Target, a polymerase nucleotidyl transferase domain-containing protein from Nocardioides: MSKTAAPARKPLSGPTGRRVAACRAELLEVLRRHGVTNPEIFGSAARGDDREGSDVDLLVDFPPGTSIIDIIGIQHELEDLLGVPVDLVPRSGLKERVRSRAAKDLLPL
Starting antibody, heavy chain then light chain: VH: EVQLVESGGGLVQPGGSLRLSCAASGYSFKNSVINWVRQAPGKGLEWVGWILTAKGTTTYAADFKRRFTFSLDTSKSTAYLQMNSLRAEDTAVYYCAKRVFDLDKGLIEFEVWGQGTLVTVSS VL: DIQLTQSPSSLSASVGDRVTITCSASQDISKFLNWYQQKPGKAPKVLIYFADRLESGVPSRFSGSGSGTDFTLTISSLQPEDFATYYCQQKYSSPYTFGQGTKVEIK

Predicted structure:
């Protein structure tokens, strides 16, 4: 506990987080059809302290053999769905320090 | 209230160019995907493409990507459709549309469409 | 490109009738299908998202169903304001194609 904080925010309570919540079924279906599994949201949208236009950060598992081009395509589908930038982060590529910070915010979808 | 208003339609000769505008109000412009859809007189709807206002990412239907270009002016909350090398078959009403998120209800409630602007390509 | 075929192309019906319109996709599009209503001289208005979700402000007599390749729009009791052309659109993959339309006319 480093300092006095603003009142705790509910997960997914900000503008971008609420878009994710509203589109949850569609988002999961996009991921399912590409074989992407175990989606977890993190970052400001997960914490509920995002602003209008904030990115969506998703931690996911990709099927073996998924290319960079495949990932970009899936990101564009999610961006079309949500109207904001989306970053798909492979779980297998996380550095330990980044993983520890993400773990504090993680919210399974 | 979220509104989209198209403008810039008119009569143009084959081979000519025209720029359509889609002016947006009632929301943050950078938080949307603007779709362009056209409808030839007496015909059905045809999707032209979309632009993500936050990044400028674009996708076009194949028939249009060589002749049509989307762009943005964020300071005017306006998306543009630049049409070049126009042909008679490009005669249509052109609409812009975006999805609205009702953040108070946490739902995707509806798409907002403009009224359309008519482009007539004729000699 | 994913083709959407609507059936019927037109129909005549009376106020109070149950109306059913189908949309068949040339491939599996999961539930990524919208339904639109368009009246002459007006922009389309979305009725249904994601195959079966009713848009806010749309009367409950409208409903959608289906997944995969076969989808249905149902109007449980047709009203005078429902005489229009109806379109399906797939949002599964670009280009986001529309069906050819179904015109609902007064009998």
């Amino acid at each position: 506990m480093s300092k006095t904080a603003a009142p705790a925010r509910k997960p997914l309570s900000g503008p971008t987080g609420r878009r994710v919540a509203a589109c949850r079924a569609e988002l999961l279906e996009v991921l399912r059809r590409h074989g992407v599994t175990n989606p977890e949201i993190f970052g400001s949208a997960a914490r509920g302290d995002d602003r209008e236009g904030s990115d969506v950060d998703l931690l996911v598992d990709f099927p073996p053999g998924t290319s960079i081009i495949d990932i970009i395509g899936i990101q564009h589908e999610l961006e079309d769905l949500l109207g904001v930038p989306v970053d798909l982060v492979p779980r297998s590529g996380l550095k330990e320090r980044v993983r520890s910070r993400a773990a504090k915010d993680l919210l399974p979808l | 209230e979220v509104q989209l208003v198209e403008s810039g339609g008119g009569l143009v000769q084959p081979g000519g160019s025209l720029r359509l505008s889609c002016a947006a109000s009632g929301y943050s412009f950078k938080n949307s995907v603007i779709n362009w859809v056209r409808q030839a007189p007496g015909k059905g709807l045809e999707w032209v493409g979309w632009i993500l206002t936050a990044k400028g990412t674009t996708t076009y239907a194949a028939d249009f990507k060589r002749r049509f270009t989307f762009s943005l002016d964020t300071s005017k909350s306006t998306a543009y459709l630049q049409m070049n090398s126009l042909r008679a078959e490009d005669t249509a009403v052109y609409y812009c549309a975006k999805r609205v998120f009702d953040l108070d209800k946490g739902l995707i409630e509806f798409e907002v469409w403009g009224q359309g602007t008519l482009v007539t390509v004729s000699s | 490109d994913i083709q959407l075929t609507q059936s019927p192309s037109s129909l005549s019906a009376s106020v109070g009738d149950r109306v059913t319109i189908t949309c068949s996709a040339s491939q599996d599009i999961s539930k990524f299908l919208n339904w639109y209503q368009q009246k002459p001289g007006k922009a389309p208005k979305v009725l249904i998202y994601f195959a079966d979700r009713l848009e806010s402000g749309v009367p409950s007599r409208f409903s959608g169903s289906g997944s995969g390749t076969d989808f249905t729009l149902t109007i449980s009791s047709l009203q005078p304001e429902d005489f229009a052309t109806y379109y399906c659109q797939q949002k599964y993959s670009s280009p986001y194609t529309f069906g050819q339309g179904t015109k609902v006319e007064i009998k």

The modelled site on the target combines helices with nearby loops. The helices supply acidic residues (E26, E29, E79, D80), basic ones (R18, R19, R33) and greasy ones (A22, C23, V30, L81, L82). The loops add E52, G53, G83, V84 and P85. The heavy chain covers the loops and R18 to C23, while the light chain covers E26 to R33. Both reach D80.

All structures and outcomes here are computed, not measured. Each mutant is compared with the current lead, which at first is the starting antibody. Antibody residues are numbered sequentially along each chain.

## Light position 94

Problem: Light S94 sits in CDR-L3. Does a change from S to Y at position 94 improve predicted binding to the target?

Solution: Yes, it's predicted to, and this mutant becomes the current lead. S94 has no steady contact with the target. Y94 reaches the edge of the target's H76, E77 and D80, and heavy W50 gains an H-bond to D80. Probably the larger, aromatic side chain helps by reaching a surface that serine can't.

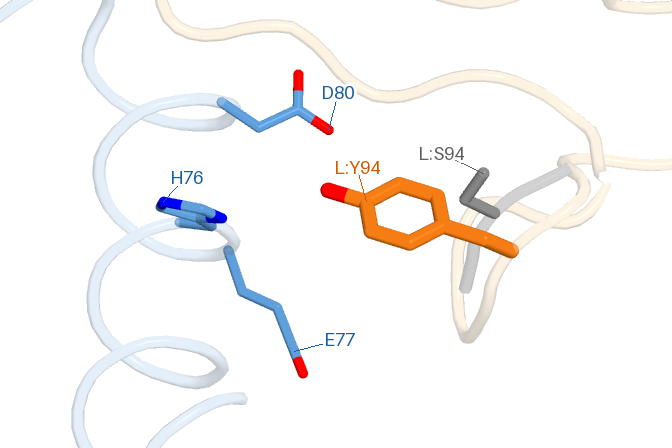
Light S to Y at position 94, old side chain gray and new one orange, with target H76, E77 and D80 in blue. These views use one predicted model apiece and draw its polar contacts as dashes; the text counts only contacts that most of the models share.

## Heavy positions 31 and 57

Problem: Heavy N31 is in CDR-H1 and heavy T57 in CDR-H2. Is the mutant with N to E at position 31 and T to A at position 57 a stronger predicted binder?

Solution: No, it's predicted to be weaker, so the current lead stays. N31 H-bonds to the target's E52. E31 gains a salt bridge with R19 but puts a negative charge close to E52, and that repulsion may be part of the cost. A57 also loses T57's packing against H76. The two changes aren't separated.

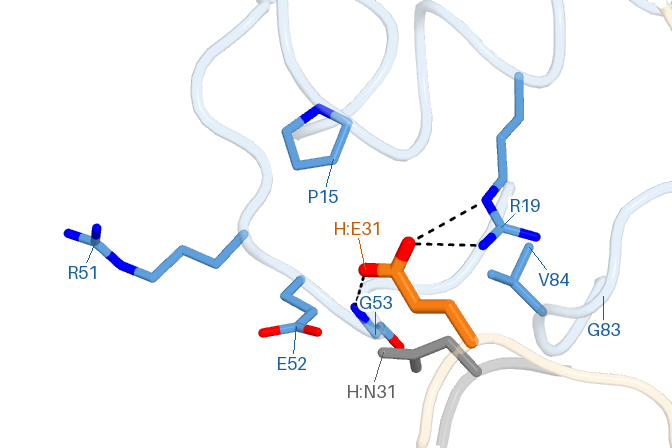
Heavy N to E at position 31, near target R19, E52 and G53.

## Heavy position 52

Problem: Heavy L52 belongs to CDR-H2. Is predicted binding better after a change from L to T at position 52, or not?

Solution: Not. It's predicted to be far worse, and the current lead stays. L52 packs against the target's E79 and G83. The T52 mutant has no reliably modelled pose, so its contacts can't be read. A likely reason is that threonine is smaller and more polar, and fills this spot poorly.

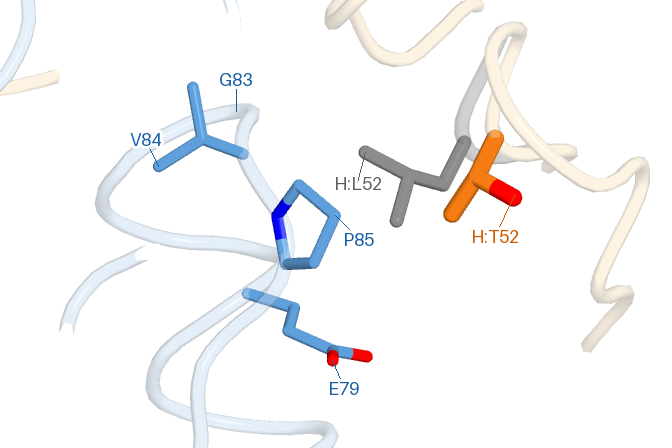
Heavy L to T at position 52, laid onto the earlier design's pose, with target E79, G83, V84 and P85.

## Light position 32

Problem: Light F32 lies in CDR-L1. Does a change from F to M at position 32 improve predicted binding to the target?

Solution: No, it's predicted to make binding worse, and the current lead stays. F32 packs on the target's E29 and V30, whereas M32 keeps only E29. Methionine is greasy too, so the loss may come from giving up the flat aromatic ring.

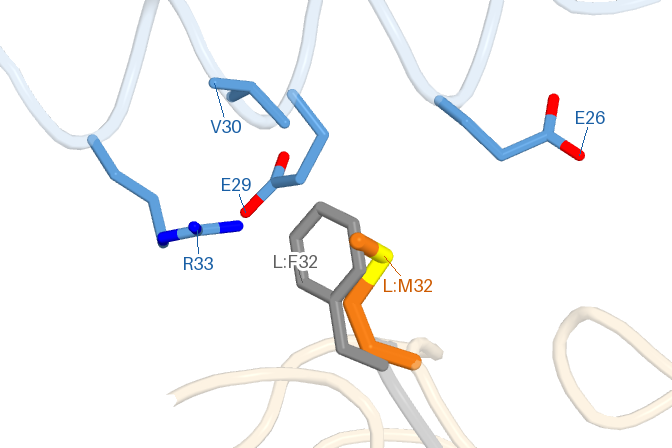
Light F to M at position 32, with target E26, E29, V30 and R33.

## Light positions 32 and 96

Problem: Light Y96 is in CDR-L3. Is the mutant with F to K at position 32 and Y to F at position 96 a stronger predicted binder?

Solution: No, it's predicted to be far weaker, and the current lead stays. F32 packs on the target's E29 and V30, and Y96 both packs on D80 and H-bonds to it. The mutant's pose isn't reliable enough to show what replaces them. One certain loss is the hydroxyl at position 96, since phenylalanine can't H-bond to D80 through its side chain. How much each change costs is unknown.

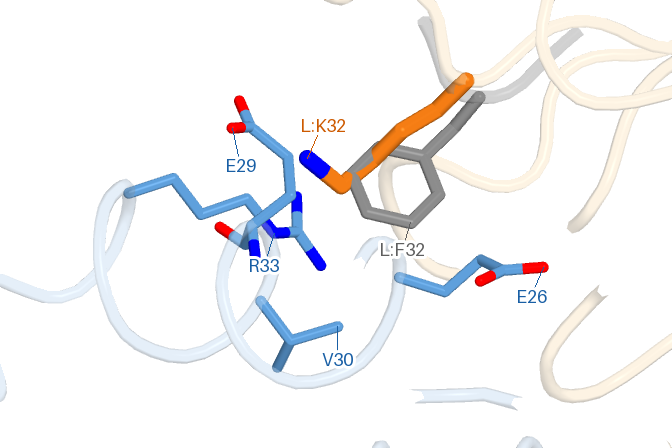
Light F to K at position 32, laid onto the earlier design's pose, with target E26, E29, V30 and R33.

## Heavy position 57 and light position 49

Problem: Light Y49 is a framework residue beside the binding loops. Is predicted binding better after heavy T to N at position 57 and light Y to W at position 49, or not?

Solution: Not. It's predicted to be worse, and the current lead stays. T57 packs on the target's H76; N57 gives that up for an H-bond to E79. W49 packs on E26, which Y49 only grazes. On paper these are gains, so the contacts don't clearly explain the result, though losing H76 may contribute.

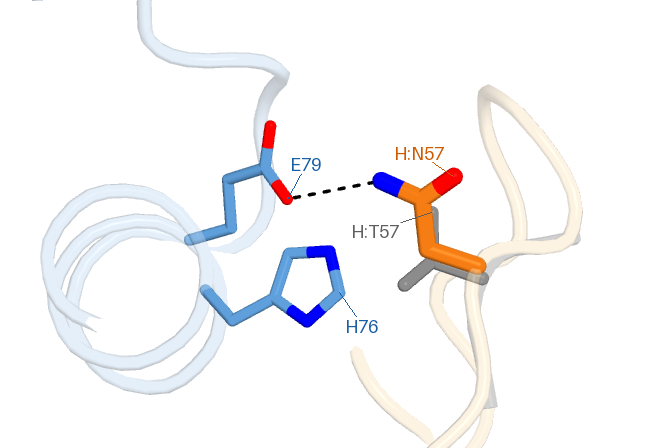
Heavy T to N at position 57, with target H76 and E79.

## Heavy position 103

Problem: Heavy L103 is in CDR-H3. Does a change from L to I at position 103 improve predicted binding to the target?

Solution: No, it's predicted to be roughly neutral, and the current lead stays. L103 packs on the target's R18. I103 does too, adding P15 and an H-bond from its own backbone to R18. Leucine and isoleucine match in size and greasiness, which probably explains the small effect.

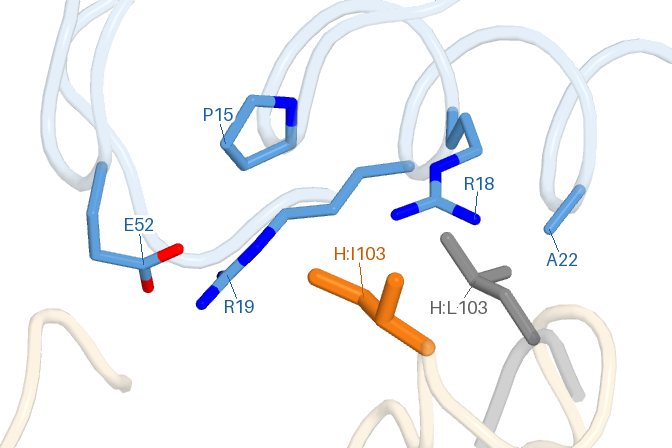
Heavy L to I at position 103, with target P15, R18, R19, A22 and E52.

## Heavy position 99 and light position 94

Problem: Heavy R99 sits in CDR-H3. Is the mutant with heavy R to H at position 99 and light Y to H at position 94 a stronger predicted binder?

Solution: No, it's predicted to be far weaker, and the current lead stays. R99's side chain H-bonds to the backbone of the target's L81, and Y94 touches H76, E77 and D80. Neither histidine makes a steady contact, and heavy W50 loses its H-bond to D80. Histidine is shorter than arginine, which may leave it out of reach at position 99, but the two changes can't be judged separately.

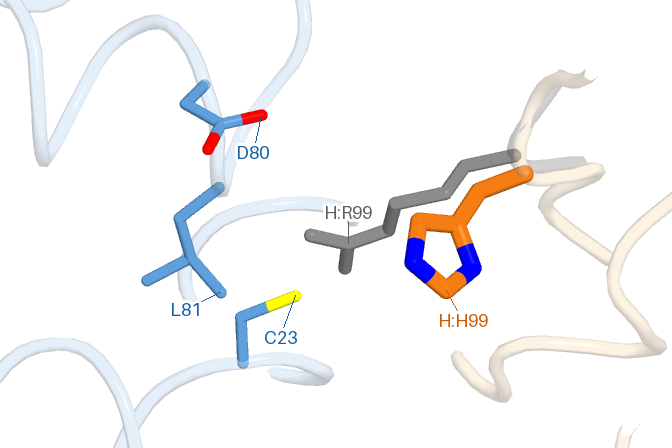
Heavy R to H at position 99, with target C23, D80 and L81.

## Heavy position 99 and light position 96

Problem: Is predicted binding better after heavy R to K at position 99 and light Y to K at position 96, or not?

Solution: Better, yes, as predicted, and this mutant becomes the current lead. K99 keeps the side-chain H-bond to the backbone of the target's L81. K96 swaps Y96's packing and H-bond for a salt bridge with D80, and light Y94 now H-bonds to D80 as well. Placing a positive charge against an acidic residue is a plausible source of the gain, though the pair was tested only together.

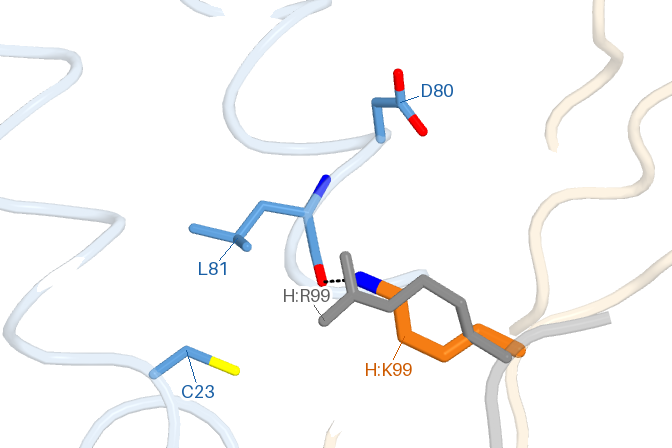
Heavy R to K at position 99, with target C23, D80 and L81.

## Heavy position 107 and light position 55

Problem: Heavy L107 is in CDR-H3 and light E55 in CDR-L2. Does changing L to G at position 107 and E to A at position 55 improve predicted binding to the target?

Solution: Yes, it's predicted to, and this mutant becomes the current lead. Neither original residue has a steady contact with the target. G107 just reaches A22, and A55 touches nothing. Elsewhere, heavy L52 gains packing on P85 while heavy V33 loses its packing on D80. These contacts don't explain the gain, and neither change can claim it.

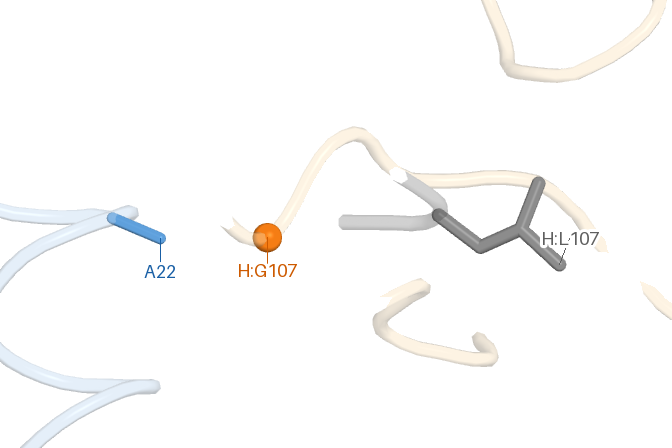
Heavy L to G at position 107, with the old antibody laid onto the new pose, near target A22.

## Light positions 32 and 94

Problem: Is the mutant with light F to L at position 32 and light Y to N at position 94 a stronger predicted binder?

Solution: No, it's predicted to be weaker, and the current lead stays. F32's packing on the target's E29 and V30 shrinks to a light touch on R33. Y94's H-bond to D80 disappears, and light Y92 loses its H-bond to R33. Both new side chains lack an aromatic ring, which may be why they hold the surface less well.

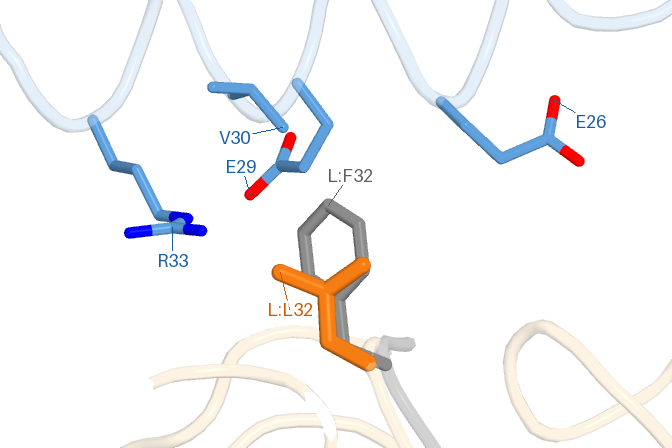
Light F to L at position 32, with target E26, E29, V30 and R33.

## Light position 92

Problem: Light Y92 is in CDR-L3. Is predicted binding better after a change from Y to E at position 92, or not?

Solution: Not. It's predicted to be worse, and the current lead stays. Y92 packs on the target's R33 and H-bonds to it through both side chain and backbone. E92 keeps the packing and the backbone H-bond, and gains a salt bridge with R33. The new charge pair evidently doesn't make up for the lost tyrosine, perhaps because its aromatic ring matters here.

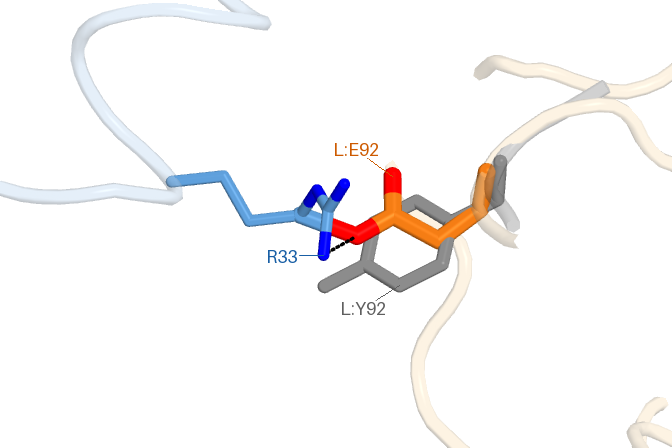
Light Y to E at position 92, with target R33.

## Heavy position 101 and light position 53

Problem: Heavy F101 is in CDR-H3 and light R53 in CDR-L2. Does changing F to Y at position 101 and R to K at position 53 improve predicted binding to the target?

Solution: No, it's predicted to make binding worse, and the current lead stays. F101 packs on the target's R19, C23 and L82. Y101 keeps these and adds H-bonds to the backbone of L81, L82 and G83. K53, however, loses R53's salt bridge with E26, although light K91 forms one instead. Light F50 also loses its packing on A25. The lost contacts may outweigh the new ones, but the changes aren't separated.

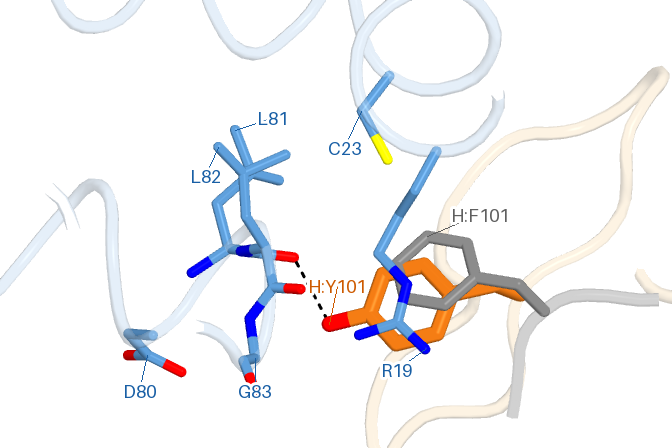
Heavy F to Y at position 101, with target R19, C23, D80, L81, L82 and G83.

## Heavy position 30

Problem: Heavy K30 is in CDR-H1. Is the mutant with K to Q at position 30 a stronger predicted binder?

Solution: No, it's predicted to bind about as well, and the current lead stays. K30 only grazes the target's G53, and Q30 only grazes G83. With so little contact before or after, losing the positive charge probably matters little.

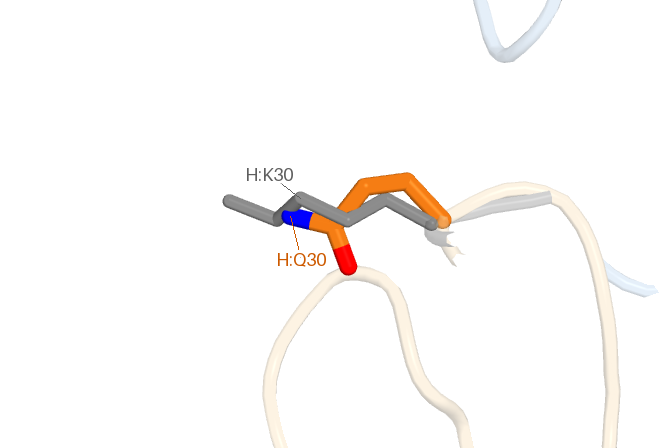
Heavy K to Q at position 30, with no target residue close enough to be drawn.

## Heavy positions 32 and 101

Problem: Heavy S32 is in CDR-H1. Is predicted binding better after S to T at position 32 and F to Y at position 101, or not?

Solution: Not. It's predicted to be worse, and the current lead stays. T32 keeps S32's backbone-to-backbone H-bond with the target's G83. Y101 again gains H-bonds to the backbone of L81, L82 and G83, but loses F101's packing on C23. Heavy L52 loses P85, and light F50 loses A25. Lost greasy packing may be the cost, though either change could be responsible.

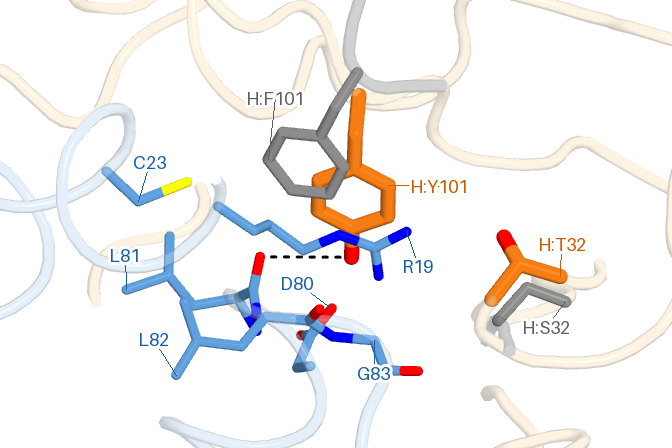
Heavy S to T at position 32 and F to Y at position 101, with target R19, C23, D80, L81, L82 and G83.

## Heavy positions 28 and 32

Problem: Heavy S28 is also in CDR-H1. Does changing S to R at position 28 and S to E at position 32 improve predicted binding to the target?

Solution: No, it's predicted to make binding worse, and the current lead stays. S28 only grazes the target's E52, while R28 forms a salt bridge with it. E32 keeps the backbone H-bond with G83. Meanwhile light R53 loses its salt bridge with E26, and light F50 its packing on A25. One charge pair gained for another lost may leave no net benefit, but the changes aren't separated.

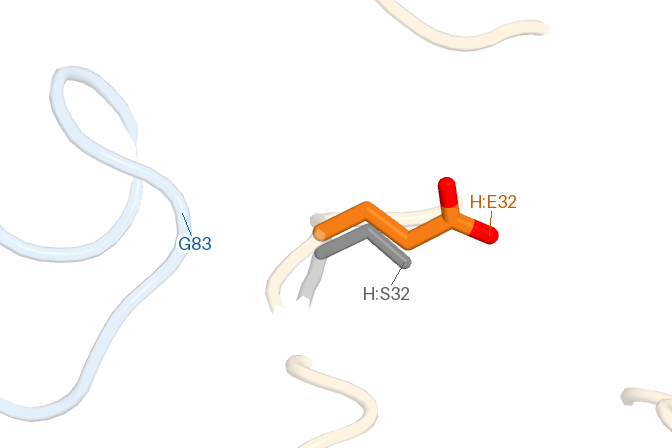
Heavy S to E at position 32, with target G83.

## Heavy position 59 and light position 30

Problem: Heavy T59 is in CDR-H2 and light S30 in CDR-L1. Is the mutant with T to S at position 59 and S to Y at position 30 a stronger predicted binder?

Solution: No, it's predicted to be weaker, and the current lead stays. S30 packs on the target's E29 and H-bonds to it; Y30 only packs. S59 loses T59's slight touch on H76. Light F32 also loses V30, and light F50 loses A25. The bulkier tyrosine may disturb its neighbors, though the pairing leaves this uncertain.

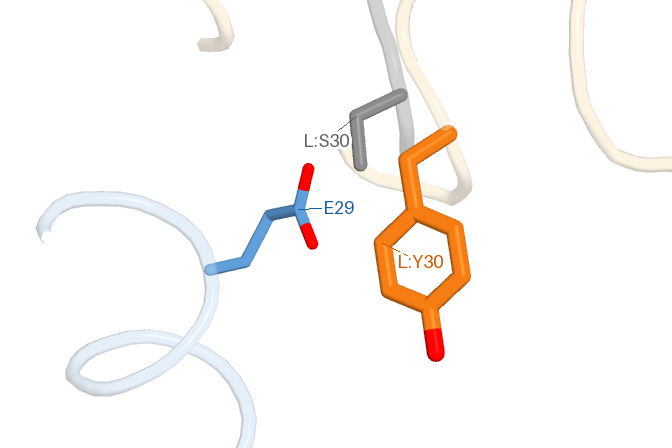
Light S to Y at position 30, with target E29.

## The design that remains

The overall best is the lead formed by heavy L to G at position 107 with light E to A at position 55. It also carries light Y94, heavy K99 and light K96, and is predicted to bind far better than the starting antibody.

Final antibody, heavy chain then light chain: VH: EVQLVESGGGLVQPGGSLRLSCAASGYSFKNSVINWVRQAPGKGLEWVGWILTAKGTTTYAADFKRRFTFSLDTSKSTAYLQMNSLRAEDTAVYYCAKKVFDLDKGGIEFEVWGQGTLVTVSS VL: DIQLTQSPSSLSASVGDRVTITCSASQDISKFLNWYQQKPGKAPKVLIYFADRLASGVPSRFSGSGSGTDFTLTISSLQPEDFATYYCQQKYSYPKTFGQGTKVEIK

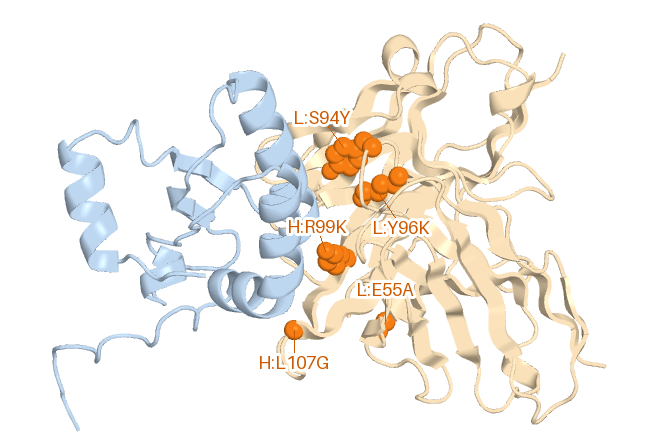
The whole final complex, target pale blue and antibody pale orange, with side chains that differ from the start as orange spheres.

## What this target wants from a binder

The predictions favor a greasy side chain at heavy position 52, packed against the target's E79, G83, V84 and P85; threonine there is costly. They favor an aromatic ring at light position 32, against E29 and V30. Methionine alone weakens the design, and lysine and leucine also fail, though each in a pair. Tyrosine suits light position 92, against R33, better than glutamate does.

Around the target's D80, tyrosine at light position 94 helps on its own. Lysine at light position 96 looks useful for its charge, but was tested only alongside heavy K99. At heavy position 99, arginine or lysine can H-bond to the backbone of L81, while histidine appears in a much weaker pair.

Other advice is more tentative, because it rests on paired changes: keep heavy N31, T57 and F101, and light S30 and R53. Heavy positions 30 and 103 tolerate the similar residues tried. Avoid placing acid close to E52, and don't count on a new H-bond or salt bridge to repay lost packing.